An aspartate on a strand of the target offers its carboxylate to the starting nanobody's arginines and tyrosines. It lies between an acidic loop and a nonpolar patch of proline, isoleucine and valine. The target is a RelE/ParE family toxin from a type II toxin-antitoxin system of Meiothermus. All structures and effects on binding described here come from a prediction model, not from experiments.

Target sequence: MRIRIPPGVRQQIESAILSQPSADASHRLRRLLNRTFREIELFPESGRKHNRHREDMRVVLVGNYRLLYLVDVEADEVILVSFVFAGLPGDALD

Starting nanobody, numbered sequentially along the chain: DVQLQASGGGSVQAGGSLRLSCVASQNNILRYATGWYRQVPGSQRERVALIAPNGVINAGSVEGRFTISRDNAKNSIYLQMNNLKPEDSAVYYCRAYFLKTYWGQGTQVTVSS

Predicted complex (target, then binder):
Amino acid sequence: MRIRIPPGVRQQIESAILSQPSADASHRLRRLLNRTFREIELFPESGRKHNRHREDMRVVLVGNYRLLYLVDVEADEVILVSFVFAGLPGDALD
Amino acid sequence: DVQLQASGGGSVQAGGSLRLSCVASQNNILRYATGWYRQVPGSQRERVALIAPNGVINAGSVEGRFTISRDNAKNSIYLQMNNLKPEDSAVYYCRAYFLKTYWGQGTQVTVSS
Repeated sequence: MRIRIPPGVRQQIESAILSQPSADASHRLRRLLNRTFREIELFPESGRKHNRHREDMRVVLVGNYRLLYLVDVEADEVILVSFVFAGLPGDALD
Repeated sequence: DVQLQASGGGSVQAGGSLRLSCVASQNNILRYATGWYRQVPGSQRERVALIAPNGVINAGSVEGRFTISRDNAKNSIYLQMNNLKPEDSAVYYCRAYFLKTYWGQGTQVTVSS
């Protein structure tokens, strides 16, 4: 499935990369993201369900960040919803 | 039961405009990702536009012509369709991603040349 990245999520990803403590940490996060995107493109259903009542919403960890995405089988696409630090309380989508 | 009610379809000449509305029967159902899809008989349903908390996605075929919007106070989403073309003729459905996926019943759009 193709990955679609809304502008706000693109900004979240770039902010996360820029906020890393070193160039090496930025490189690692970027590599983890690229690997995660490839896995999602091949296996969109492999992410954990965000909760058991949201059938098409998935979450995966990328280093210290949560990547929330939805699977749109009608469009044959994955849509990224948020990319936030995993240590933060709550889910902005609840 | 959650229901989505789509309306605003009709017939227009090419170059015309229409505004589709979709009203949810319960509070906050349109809070997350919501969108408009269309289907021509014999074809698969295609996504036209989607609005999510962190941005909008439009299909390339409608880029610059269609605008999705959301009014949480009215529990509604809208699709403003400008510069309509005959190939935009379809049944248009609204969809919501909340606790599960919800679909509206659709509204017919017919664009004559």

The aspartate is target D72, which meets binder Y37, R47, R95 and Y97. The binder's CDR2 covers the patch at target P6, I79 and V81, while CDR3 reaches D56 in the acidic loop.

## Design 1: G55Y

G55Y, in CDR2, ranks worse than the starting design and is dropped. The glycine only grazes target P6 and P7, and with tyrosine the model finds no reliable binding mode. A bulky ring may disturb a turn suited to glycine.

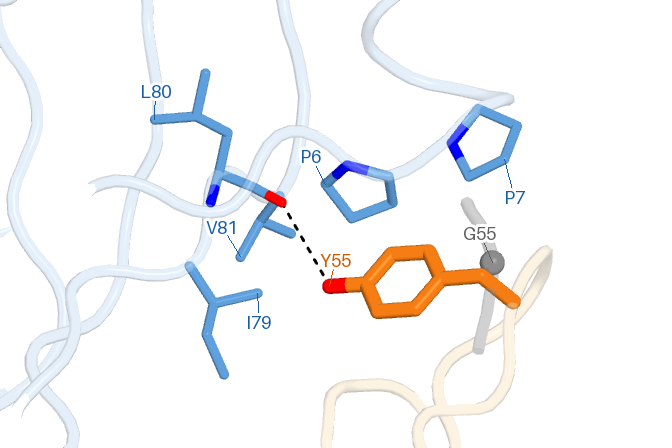
Binder G55Y near target P6, P7 and I79, with the old side chain gray, the new one orange and target residues blue. Only one of the repeated predictions is pictured each time, with dashes for its possible hydrogen bonds; the text counts only contacts that most of the models share.

## Design 2: G55Y and L99D

Combining G55Y with L99D in CDR3 ranks far worse, and neither is kept. Binder L99 lies at the edge of target H53, R54 and E55. The variant cannot be placed with confidence, but repulsion between the new aspartate and E55 could explain the steeper fall than with G55Y alone.

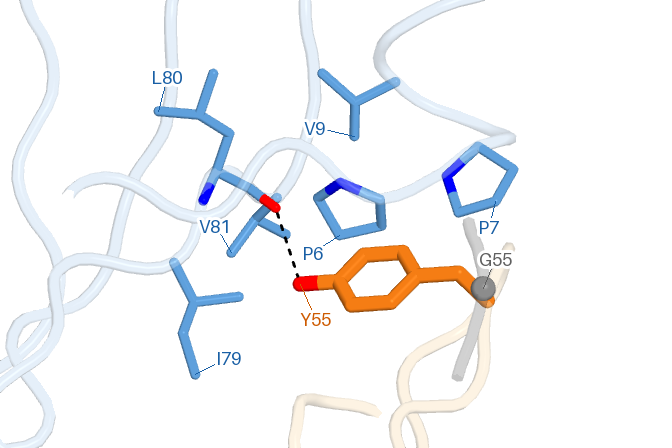
Binder G55Y beside target P6, P7 and I79.

## Design 3: G55Y and Y97F

G55Y with Y97F in CDR3 leaves the ranking about level, so the starting design stays. Binder F97 gives up the tyrosine's hydrogen bond to target D72 but rests against D56, L70 and D72. Y55 packs against target P6 and I79 and hydrogen-bonds to the L80 backbone. Meanwhile, binder N54 loses its hold on G8, and R47 its packing with I79, which may offset the gains.

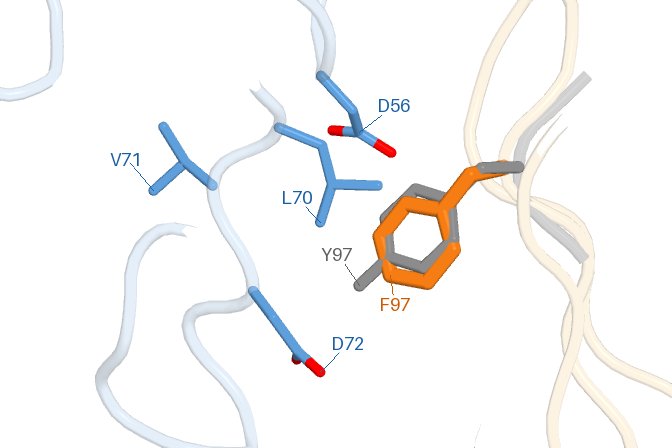
Binder Y97F with target D56, L70 and D72.

## Design 4: R95K and Y97N

The CDR3 changes R95K and Y97N are computed to be strongly unfavorable and are discarded. Binder R95 forms salt bridges with target D56 and D72, while Y97 covers L70. Lysine keeps the charge without arginine's broad hydrogen-bonding group, and asparagine lacks the ring. Either could explain why no dependable complex emerges.

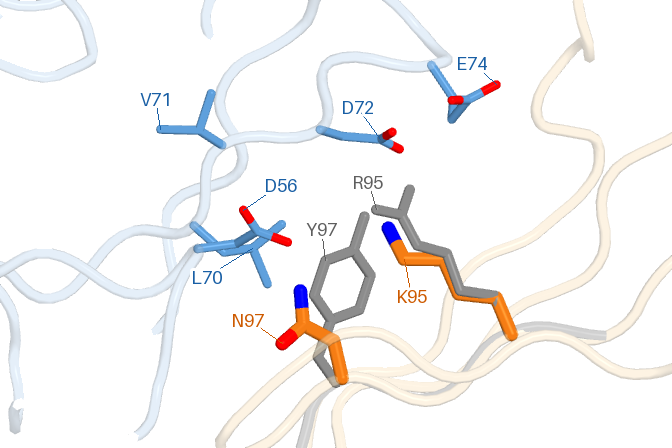
Binder R95K and Y97N, overlaid on the earlier pose, near target D56, L70 and D72.

## Design 5: Y97F

Y97F alone ranks better and becomes the working design. The ring still lies on target D56 and L70, and packing replaces its hydrogen bond to D72. With other polar partners available to D72, the hydroxyl may not repay the cost of its burial. This result also implies that G55Y cancels the benefit in design 3.

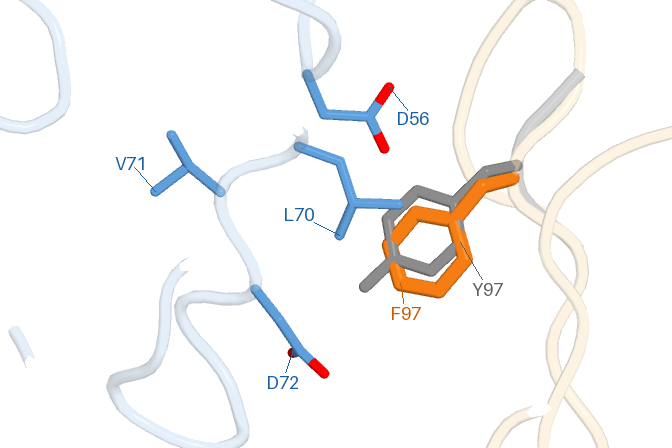
Binder Y97F against target D56, L70 and D72.

## Design 6: Y32F and F97L

Y32F in CDR1, together with F97L, is far inferior by the score, and both are set aside. Binder Y32 hydrogen-bonds to target R54 and packs against R54 and L93. The variant lacks that hydroxyl and the flat ring over L70. Its placement is uncertain, and the two effects cannot be separated.

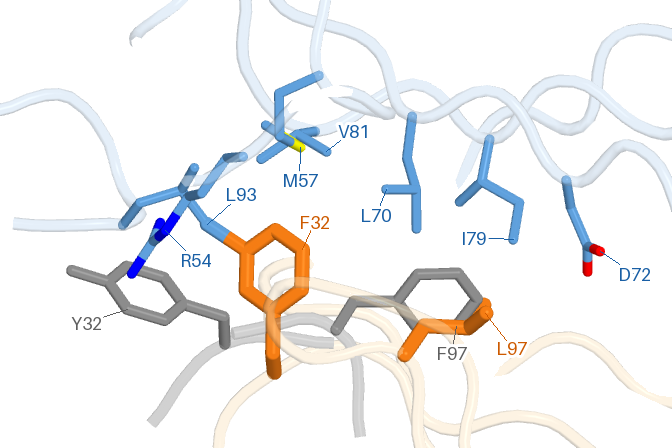
Binder Y32F and F97L among target R54, L70, D72 and L93.

## Design 7: I57A

I57A, in CDR2, is predicted to destabilize the complex severely, so isoleucine stays. Its branched side chain rests on target R4, P6 and I79. Alanine yields no convincing pose, probably because a methyl group cannot span this surface.

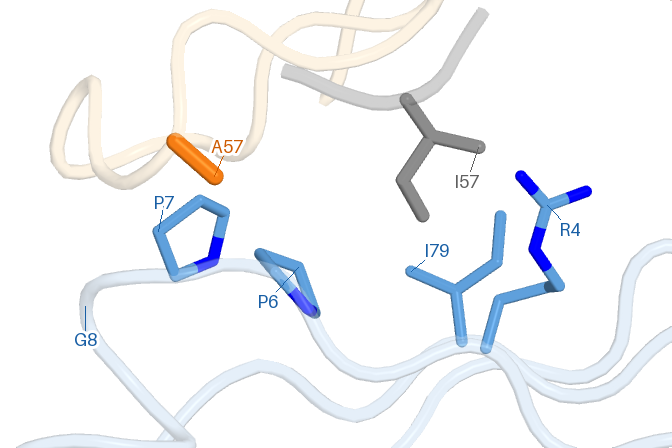
Binder I57A, overlaid on the earlier pose, by target R4, P6 and I79.

## Design 8: T101S

With T101S in CDR3, the design ranks far worse and is not retained. The threonine hydrogen-bonds to target D56. Serine also has a hydroxyl, so this contact does not explain why the model loses confidence in the complex.

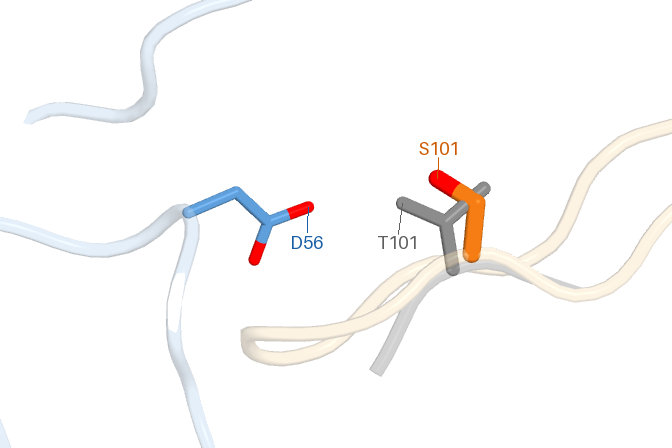
Binder T101S, overlaid on the earlier pose, next to target D56.

## Design 9: A33W and F97S

Pairing A33W in CDR1 with F97S is computed to be very unfavorable, leaving the working design unchanged. Binder A33 just brushes target L70, which F97 covers. No trustworthy pose results, whether because tryptophan crowds the interface, serine uncovers the leucine, or both.

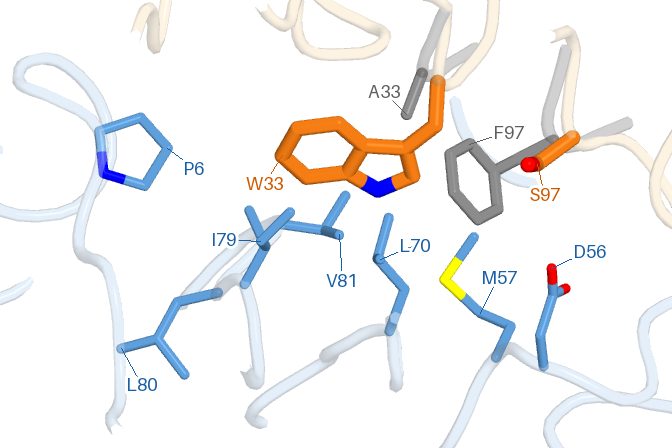
Binder A33W and F97S, overlaid on the earlier pose, around target D56, M57 and L70.

## Design 10: N54K and F97L

N54K in CDR2 plus F97L ranks far worse, and neither goes forward. Binder N54 fits against target G8 and V9, with hydrogen bonds to the backbones of G8 and V81. A long, charged lysine may suit this niche poorly, although the variant has no secure pose and also lacks the F97 ring.

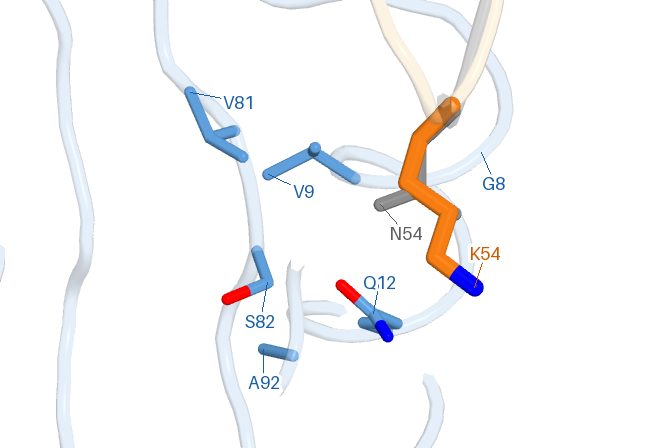
Binder N54K near target G8, V9 and V81.

## Design 11: F97M and L99K

F97M and L99K, both in CDR3, are predicted to destabilize the complex greatly and are rejected. In the working design, binder L99 shares a backbone hydrogen bond with target R54. Lysine puts a positive charge near that arginine, and flexible methionine replaces the rigid ring on L70. The binding mode becomes unresolved, leaving the cause open.

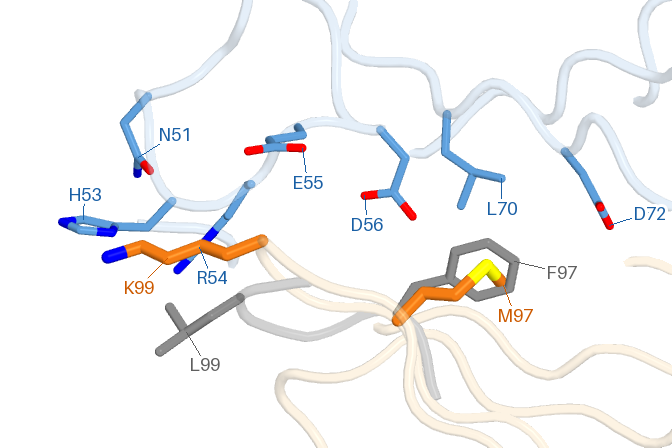
Binder F97M and L99K, overlaid on the earlier pose, beside target R54, D56 and L70.

## Design 12: Y32F and F98A

Y32F with F98A in CDR3 is superior by the score, and both join Y97F in the working design. The ring at binder position 32 leaves target R54 and L93 for M57 and V81, nonpolar partners that suit phenylalanine. F98 only skims target H53 and R54, and alanine still skims R54. Neither change is isolated, but this tolerance of Y32F makes F97L the likelier problem in design 6.

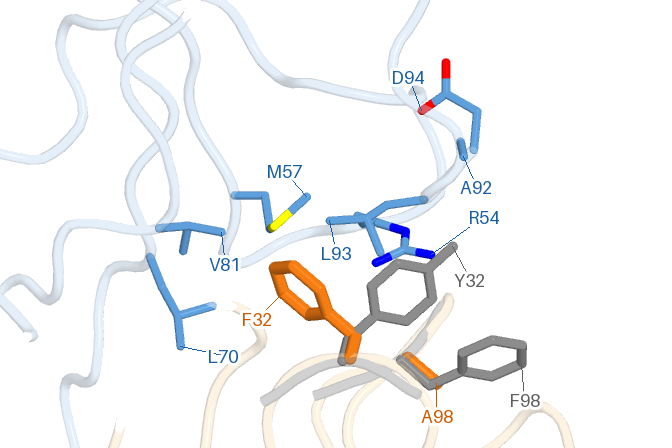
Binder Y32F and F98A with target R54, M57, V81 and L93.

## Design 13: N54W and R95G

Introducing N54W and R95G ranks far worse, so both are abandoned. The binder adopts a different pose, in which W54 lies on target P6, G8, V9 and V81 but lacks the backbone hydrogen bond to G8. Glycine at 95 removes the salt bridge to target D72. The added nonpolar contact apparently cannot make up for these losses.

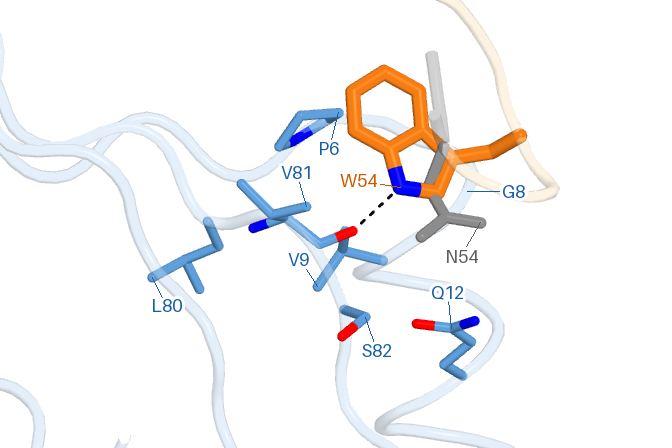
Binder N54W among target P6, G8, V9 and V81.

## Design 14: P53A

The single CDR2 change P53A is far inferior by the score, and proline is retained. It packs against target V81, whereas alanine makes no lasting contact. Binder F32 also loses V81, and R47 loses I79, suggesting that the rigid proline helps seat other parts of the interface.

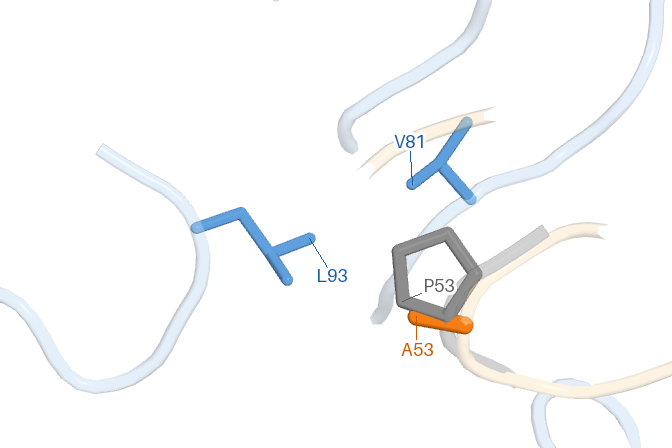
Binder P53A near target V81 and L93.

## Design 15: N28G and G55Y

N28G in CDR1, combined with G55Y, is computed to be highly unfavorable and is not adopted. Neither residue at position 28 engages the target consistently. Y55 again reaches target P6, I79 and the L80 backbone, while binder R47 and L50 lose I79 and N54 loses its hydrogen bond to G8. The tyrosine seems to displace existing contacts, though N28G may contribute indirectly.

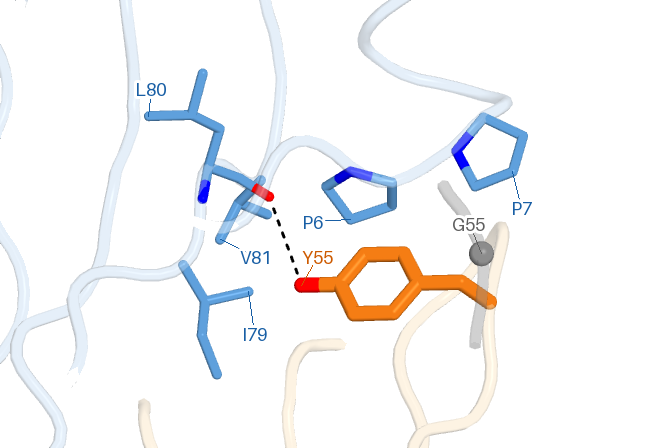
Binder G55Y against target P6, I79 and L80.

## Design 16: A52V and T101S

A52V in CDR2, alongside T101S, is predicted to stabilize the complex, and both enter the working design. Alanine has no persistent contact, but the larger valine reaches target P6, and S101 preserves the hydrogen bond to D56. Since T101S alone fares badly in design 8, valine is a plausible source of the gain. The background now also includes Y32F and F98A, however, so this is not established.

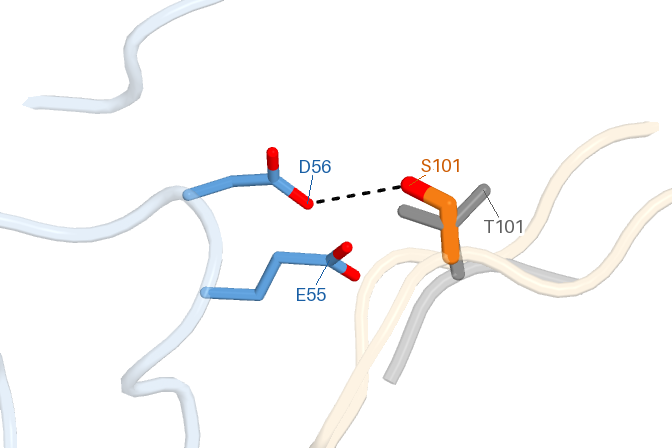
Binder T101S beside target E55 and D56.

## What the target wants from a binder

Design 16 is the best overall, carrying Y32F, A52V, Y97F, F98A and T101S. It ranks far better than the start, with a moderately confident predicted interface.

Final sequence: DVQLQASGGGSVQAGGSLRLSCVASQNNILRFATGWYRQVPGSQRERVALIVPNGVINAGSVEGRFTISRDNAKNSIYLQMNNLKPEDSAVYYCRAFALKSYWGQGTQVTVSS

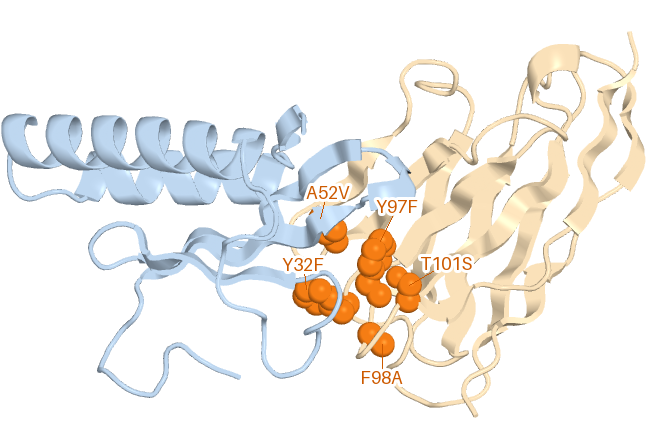
The final complex, with the target pale blue, the binder pale orange and side chains that differ from the start as orange spheres.

On the acidic side, the predictions favor arginines and hydrogen-bond donors. Binder R95, R47 and Y37 engage target D72, R47 also pairs with E77, R45 and W103 meet E74, and a hydroxyl at 101 serves D56. The framework positions among these are never varied, so their importance is inferred from contacts alone.

On the nonpolar side, the predictions favor closely fitting hydrophobic side chains: F97 on target L70, F32 on M57 and V81, P53 on V81, V52 and I57 on P6, and L50 on I79. Compact N54 adds hydrogen bonds to the target backbone. Single changes most clearly support phenylalanine at 97, proline at 53 and isoleucine at 57.

The predictions argue against tyrosine at 55 and against trimming 53 or 57 to alanine, and serine at 101 depends on its context. Nonaromatic residues at 97, replacements of N54 or R95, tryptophan at 33 and charges at 99 also appear best avoided, though each is tested only alongside another change.